Target, the ArnR1-like winged helix-turn-helix domain-containing protein from Bacillaceae: MSTLVEKKVNNVLNIVNSEGNIKRSHLTSVVKERKDMYFTSIFSLDDLVELVVIKGLLEKNNDILSITEKGKKFVERA

Starting design, a 93-residue minibinder: SSKEGKRLKKEMAKAIENGDSKKFEEAAEKYLDVAPSEEAKESKKEKYKKKGALELIEKYVEKLEKMKKEGASEEEIALVIQEIKEMLFFLLN

Backbone model:
Amino acid sequence: MSTLVEKKVNNVLNIVNSEGNIKRSHLTSVVKERKDMYFTSIFSLDDLVELVVIKGLLEKNNDILSITEKGKKFVERA
Amino acid sequence: SSKEGKRLKKEMAKAIENGDSKKFEEAAEKYLDVAPSEEAKESKKEKYKKKGALELIEKYVEKLEKMKKEGASEEEIALVIQEIKEMLFFLLN
């Protein structure tokens, strides 16, 4: 059973993967439209992206996010 | 070193459960000093990034500590504890 954080990670990775790459600001817009991704003041989307980049599942080049091979494997196994 | 890393992860998780930001910081600093494996160049850059992520998590433990002192509901506190622990384990595993 996946955790709430893992579900959010999978959702973000799938969004980025479907776009190929995505501006960080565009990701915010997509996530805000989703009813199943709630971010409190405790744990923001920026915090999630930072953790996912540290784990090597996304790359961030300036404002552009792209999925890594490790990230693709992560979502394929989820 | 692997056993020490596991012990320190458990200490960080317990500090989160107790809302004890000082104990979390102490365990996190010791965890960062546990030598990673042979990937020295990656570990140097990754260590700095991991340090920043643990400092972020410590900030949330501080917020949790404040929430407990201000009398937040047990339900709200439990949800925050769970989320902070999930962030920690995602980062470290």

The site on the target combined nonpolar side chains (V5, V9, L51, I54, L57 and F74, with I42 and F43 in a loop) and charged ones (K8, D47, E50 and K55). All structures were modeled, and the effects on binding are estimates that no experiment has tested.

The binder used helices 3 and 4. On helix 3, A53 met target I54, while Y60 lay against target I42, F43 and D47, hydrogen bonding to D47 and the I42 backbone. On helix 4, E83 formed a salt bridge with target K8, and E86 hydrogen bonded to the target backbone at L4 and V5. Binder M87, F90 and L91 gathered around target L51, with F90 also reaching target V5, V9, K55, L57 and F74. Each mutant of the binder was made from, and compared with, the best design so far.

## Mutant 1: L56P/E83S

L56P/E83S was predicted to be damaging and was not kept. Binder E83 had paired with target K8 and rested on F43, whereas the short serine only grazed target V5. Position 56 remained marginal to the interface, but proline lacks a backbone NH and may have strained helix 3. Either mutation could have been responsible.

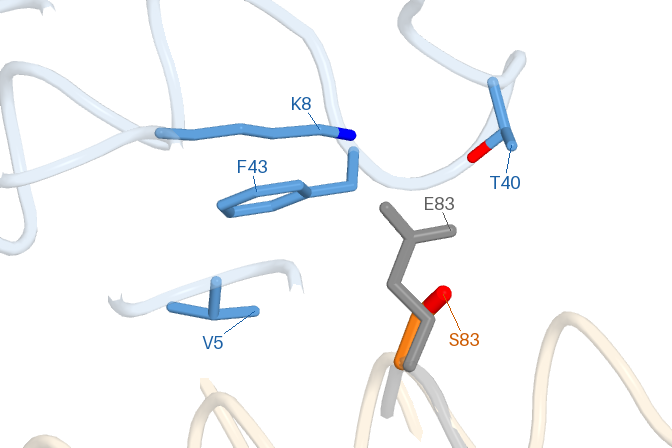
E83S near target V5, K8, T40 and F43, with the old side chain in gray, the new one in orange and target residues in blue. In every panel, a dashed line is a polar contact in that particular model; the text goes by what most predictions agree on, which may be fewer bonds.

## Mutant 2: E86Q/L91M

The prediction for E86Q/L91M was neutral, so the starting design stayed. Glutamine, similar in shape to glutamate, kept contact with target T3 and V5 and the hydrogen bond to the V5 backbone, though not that to L4. The flexible M91 reached beyond target L51 to I54 and K55, while binder F90 lost L51. Gains and losses may have balanced.

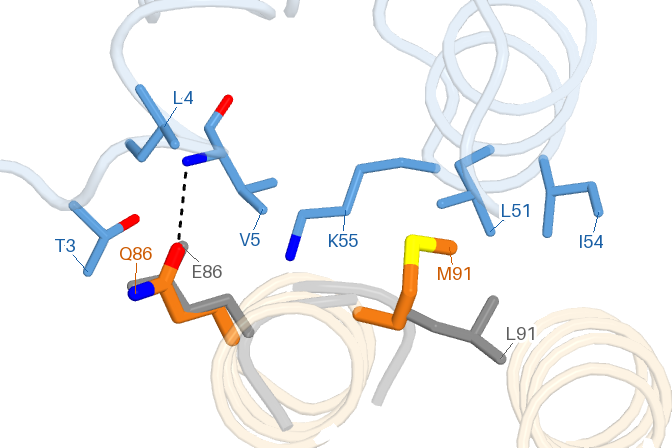
E86Q and L91M with target T3, L4, V5, L51, I54 and K55.

## Mutant 3: Y60L/E86M

Y60L/E86M came out behind in the prediction. Leucine barely reached target I42, F43 and D47, which the tyrosine ring had covered. Methionine at 86 leaned on target L4 but could not accept the backbone hydrogen bonds as glutamate had. New contacts from binder M67 and I84 to target I42 apparently did not compensate.

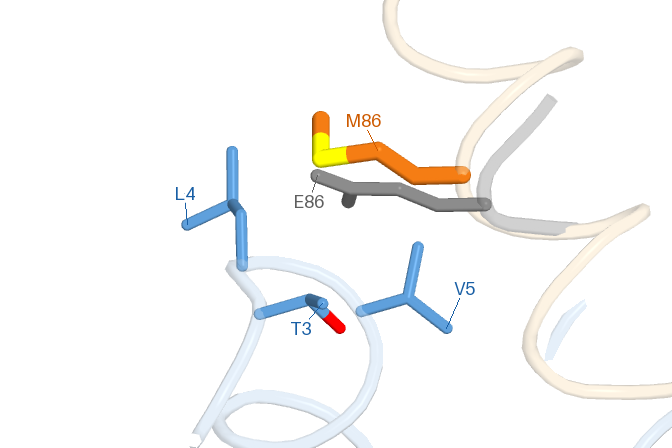
E86M beside target T3, L4 and V5.

## Mutant 4: A53E/E83Q/F90Y

A53E/E83Q/F90Y was predicted to be severely deleterious. The binder could not be placed reliably, so the new contacts were unknown. The mutations put a charge where alanine had met target I54, removed the charge paired with target K8, and added a hydroxyl to a ring in largely nonpolar surroundings.

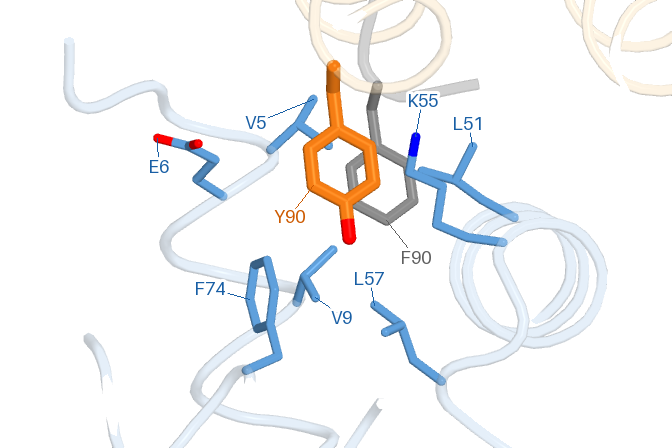
F90Y among target V5, V9, L51, K55, L57 and F74.

## Mutant 5: A53S/F90Y

A53S/F90Y also fell far behind in the prediction. Again no dependable binding mode emerged, although binder E83 was intact and the change at 53 was mild. The shared F90Y was therefore the likelier cause, perhaps because a hydroxyl is costly to bury among target V9, L51 and F74. It was never tested without a mutation at 53.

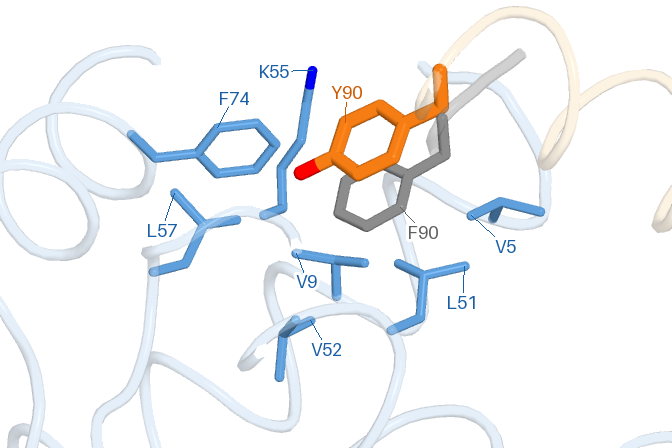
F90Y within the site formed by target V5, V9, L51, V52, K55, L57 and F74.

## Mutant 6: L56Y/V80R

L56Y/V80R was predicted to be deleterious and was dropped. Tyrosine settled against target E50 and I54, where leucine had only skimmed D47 and E50. R80 kept valine's contact with target I42 and added a hydrogen bond to its backbone, while binder F90 lost target V5. The mostly richer contacts did not explain the outcome, though a charge beside the nonpolar I42 may have carried a cost.

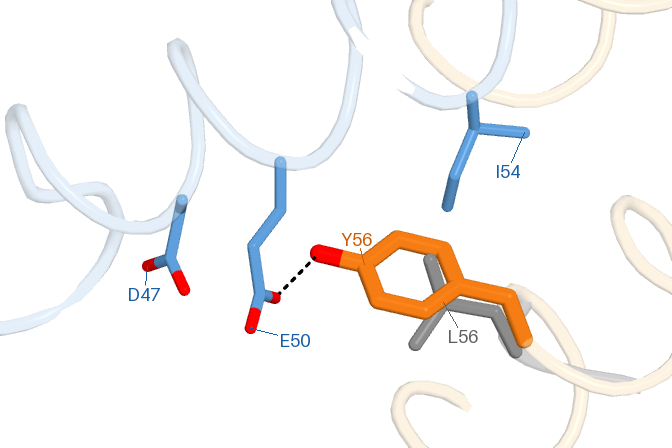
L56Y near target D47, E50 and I54, with the old binder laid onto the new pose.

## Mutant 7: G52R/Y60F

G52R/Y60F was predicted to be advantageous and became the best design so far. Glycine had made no lasting contact, whereas arginine lay against target I54 and is also a better helix former. F60 gave up tyrosine's hydrogen bonds but still covered target I42, F43 and D47, suggesting that the ring mattered more than the hydroxyl. Binder L56, M87 and L91 gained nonpolar contacts, although F90 lost target V5 and L57. Neither mutation could be credited alone.

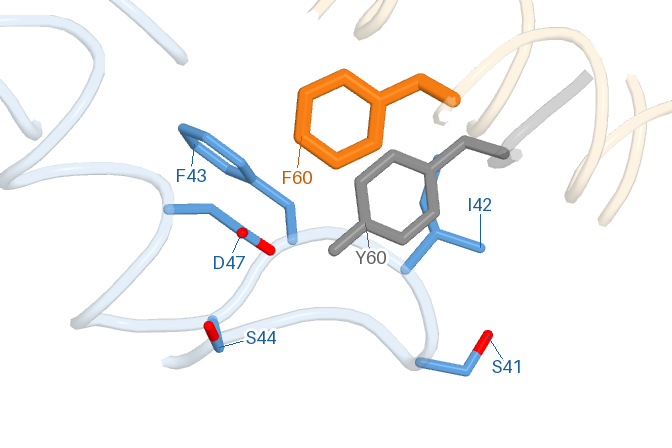
Y60F beside target S41, I42, F43, S44 and D47.

## Mutant 8: F60W/E83Q

The prediction placed F60W/E83Q behind the best design so far. Tryptophan retained target I42 and D47 but lost F43. Q83 only brushed the target, without glutamate's salt bridge to K8 or hydrogen bond to T40. Binder R52 and L56 also lost their contacts with target I54 and L51, respectively, so the larger ring may have displaced helix 3.

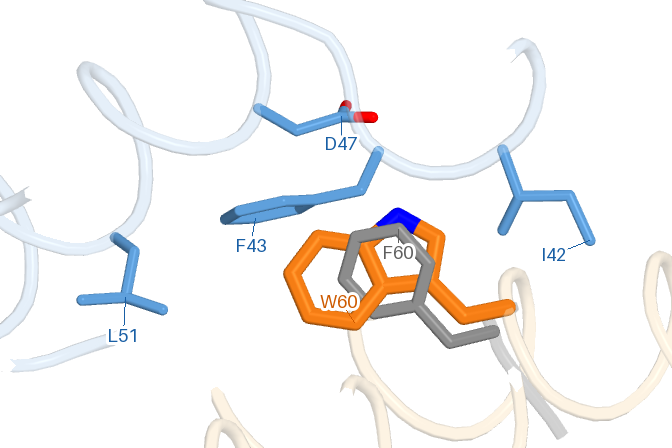
F60W with target I42, F43, D47 and L51.

## Mutant 9: R52K/L91K

R52K/L91K was predicted to be highly damaging. The model found no trustworthy arrangement of the complex. R52K preserved the charge next to target I54, whereas L91K introduced one where leucine had rested on target L51 and I54, close to the positive K55. Since methionine had been tolerated at 91, the loss of nonpolar character there was the more plausible cause.

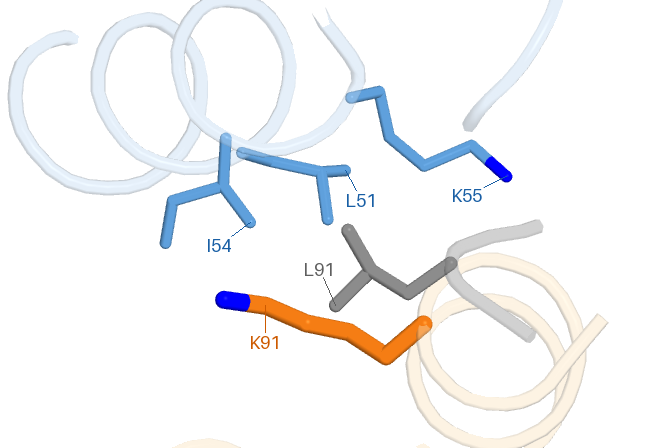
L91K near target L51, I54 and K55.

## Mutant 10: E76Q/I84M

E76Q/I84M came out far behind in the prediction. Binder E76 had only grazed target S41, and I84 had sat against target I42; neither replacement held a stable contact. Binder L56 also lost target L51. The branched isoleucine may have supported the fit against the target loop, but these modest losses did not fully explain so large a decline.

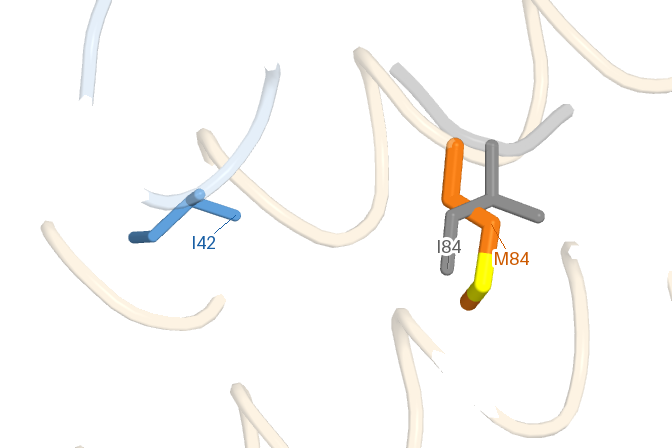
I84M and target I42.

## Mutant 11: R52V/N93Y

R52V/N93Y was predicted to be deleterious. Valine still contacted target I54, although it is less suited to a helix than arginine. At the binder's C-terminus, the backbone hydrogen bond from residue 93 to target K55 gave way to a glancing contact. Binder F90 regained target L57 while L56 lost L51, leaving no clear single cause.

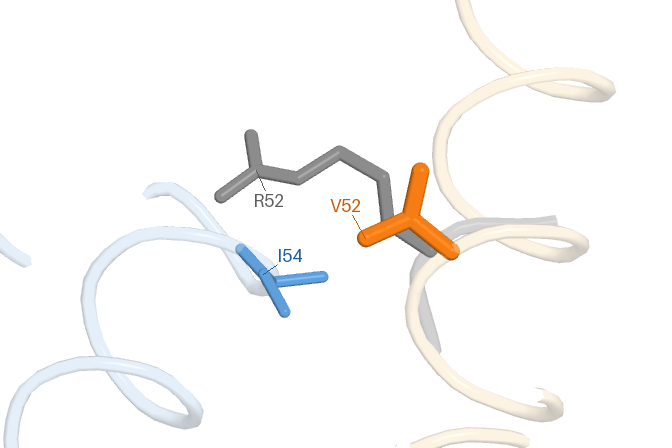
R52V beside target I54.

## Mutant 12: E83R/M87F

The modeled effect of E83R/M87F was damaging. Arginine lay against target L4 and F43, but replaced the partner of target K8 with a like charge and lost the hydrogen bond to T40. F87 met the same target residues as methionine (V5, F43 and L51), so its bulk reached nothing new. Binder R52, F60 and E86 lost contacts, consistent with a shifted fit.

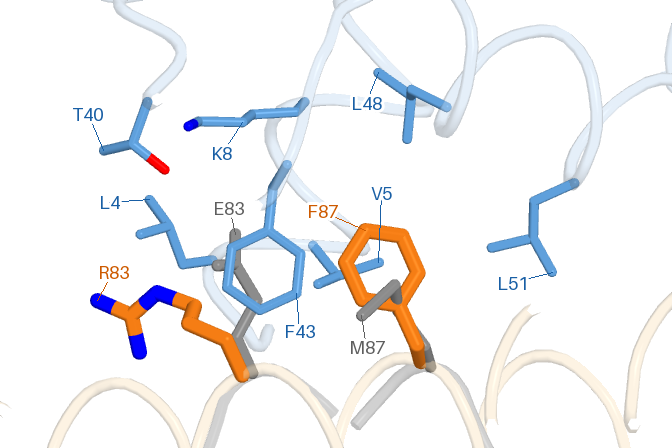
M87F and E83R with target L4, V5, K8, T40, F43, L48 and L51.

## Mutant 13: K10N/L54V

K10N/L54V came out ahead in the prediction and was carried forward. Neither binder position, 10 on helix 1 or 54 on helix 3, engaged the target before or after, so contacts offered no explanation. An indirect effect on the binder's own fold was possible.

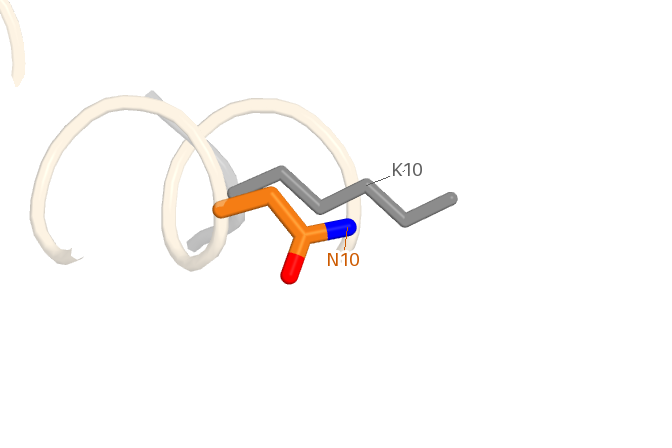
K10N, with no target residue close enough to be drawn.

## Mutant 14: K59R/F60Y/N93Q

K59R/F60Y/N93Q was predicted to be strongly deleterious. The salt bridge from binder residue 59 moved from target D47 to E50, while the restored tyrosine hydrogen bonded to D47. Residue 93 stayed peripheral, and binder M87 lost target V5. Lysine may have been the better partner for D47, but the contacts did not account for the size of the effect.

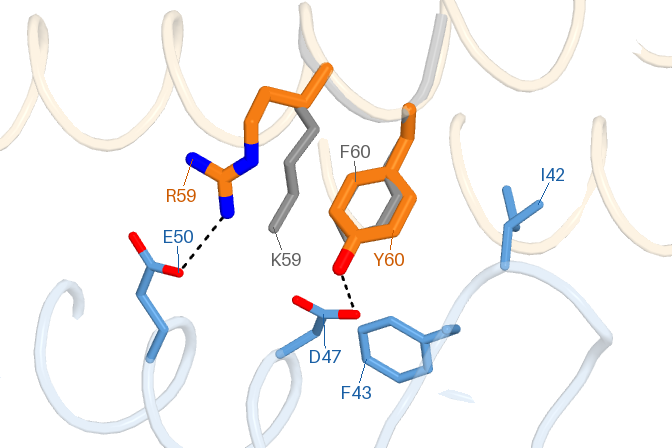
F60Y and K59R with target I42, F43, D47 and E50.

## Mutant 15: A53R/F60V

A53R/F60V came out behind in the prediction. Valine barely reached target I42 and lost F43 and D47, echoing the poor coverage by leucine. R53 made fuller contact with target I54 than alanine had, but brought its positive charge near target K55 and K70. New salt bridges from binder K59 and K63 to target E50 and D47 apparently did not offset these changes.

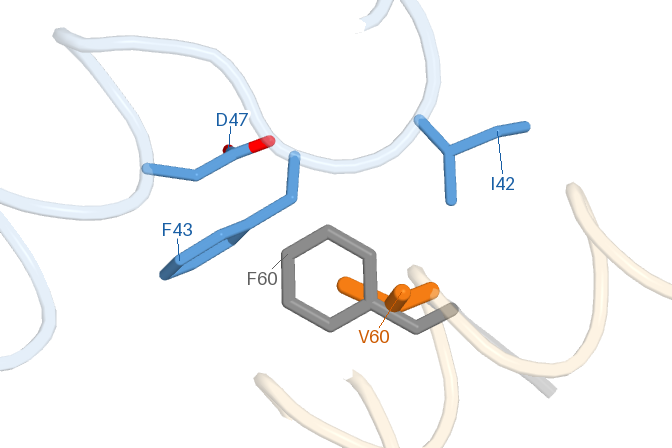
F60V near target I42, F43 and D47.

## Mutant 16: A27L/L56Y/M87Q

A27L/L56Y/M87Q was predicted to be beneficial and became the best design so far. Y56 kept leucine's contacts with target L51 and I54, extended to E50 and hydrogen bonded to the D47 backbone. Q87, though polar, retained methionine's contacts with target V5, F43 and L51, and binder K59 gained a salt bridge to target E50. L27, on helix 2, lay outside the interface. Y56 was a plausible contributor, but it had also appeared in the unfavorable mutant 6, so any benefit probably depended on its context.

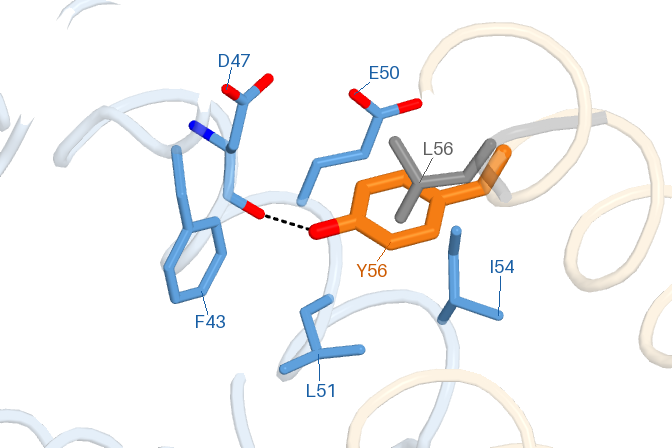
L56Y with target F43, D47, E50, L51 and I54.

## Mutant 17: E58L/E83T

E58L/E83T was predicted to be tolerated, with no gain, and was not adopted. Binder position 58 stayed clear of the target. T83 remained against target F43 without the salt bridge to K8, while binder F60 lost target I42 and Q87 lost V5 and F43. The salt bridge thus seemed dispensable here, and its loss alone might not explain the earlier declines involving position 83.

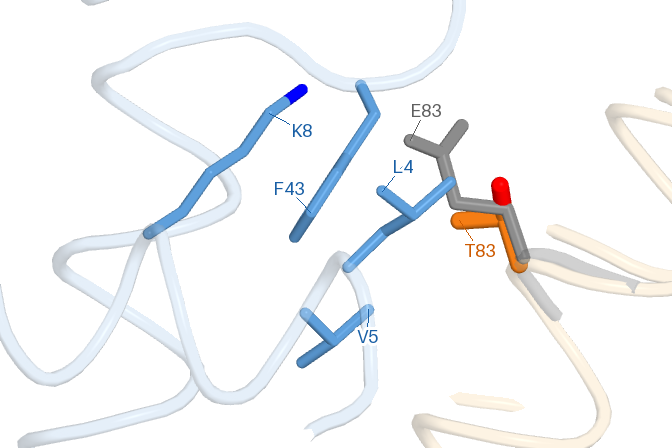
E83T near target L4, V5, K8 and F43.

## Mutant 18: E11K/V80A

For E11K/V80A, the prediction was severely damaging. Binder position 11 made no contact with either charge, and A80 still touched target I42. However, binder F60 lost target I42 and F43, and Y56 lost its hydrogen bond, while K63 bonded to the target loop's backbone. The smaller alanine may have let helix 3 seat differently, though an indirect effect of E11K was not excluded.

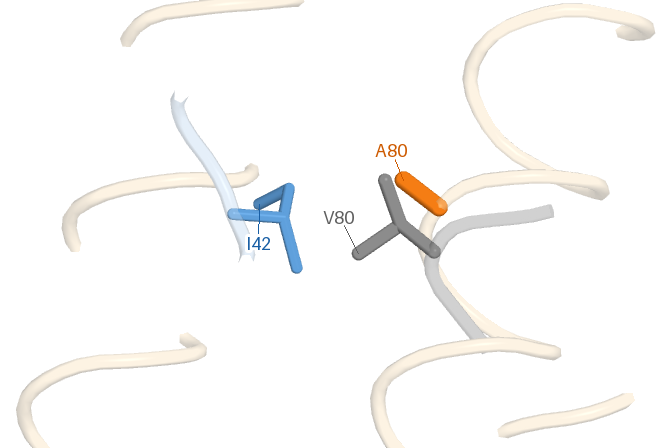
V80A beside target I42.

## Mutant 19: K23R/K49M

K23R/K49M was neutral in the prediction and was not kept. Binder position 23 remained away from the target. K49 had lain against target K55 and hydrogen bonded to its backbone, but sat near the like-charged target K70. Methionine gave up both the bond and the repulsion and moved onto target I54, apparently an even trade.

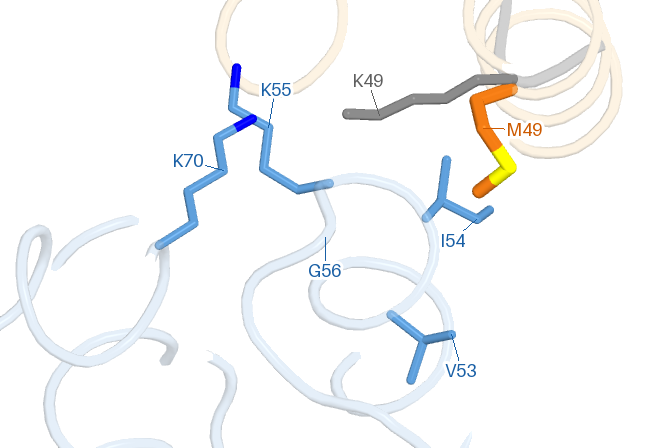
K49M with target V53, I54, K55, G56 and K70.

## Final design and target preferences

Mutant 16 was the best overall, combining K10N, A27L, G52R, L54V, L56Y, Y60F and M87Q. It came out far ahead of the starting design in the prediction, with a confidently modeled interface.

Final sequence: SSKEGKRLKNEMAKAIENGDSKKFEELAEKYLDVAPSEEAKESKKEKYKKKRAVEYIEKFVEKLEKMKKEGASEEEIALVIQEIKEQLFFLLN

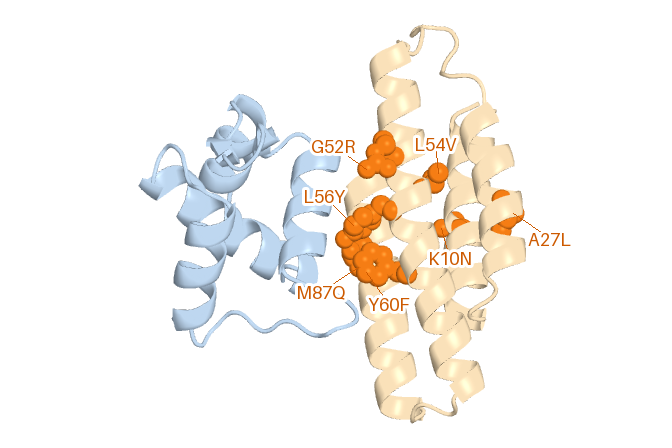
The final complex, with the target in pale blue, the binder in pale orange and side chains that differ from the start as orange spheres.

The predictions favored nonpolar coverage of two parts of the target, although mutations were always tested in groups. Over target I42, F43 and D47, they favored phenylalanine at binder position 60, supported by V80 and I84. Around target V9, L51, I54, K55 and F74, they favored F90 with leucine or methionine at 91. Binder R52 and Y56 extended the coverage over target I54, and glutamine at 87 bridged the two regions.

At the polar rim, the favored design paired binder K59 with target D47 and E50, and offered a hydrogen-bond acceptor at 86 to the target backbone at V5. Binder E83 paired with target K8, although threonine was tolerated.

The predictions argued against mutants carrying a smaller or larger side chain at binder position 60, a hydroxyl on the ring at 90, lysine at 91, alanine or arginine at 80, proline in helix 3, or added positive charge near target K55 and K70.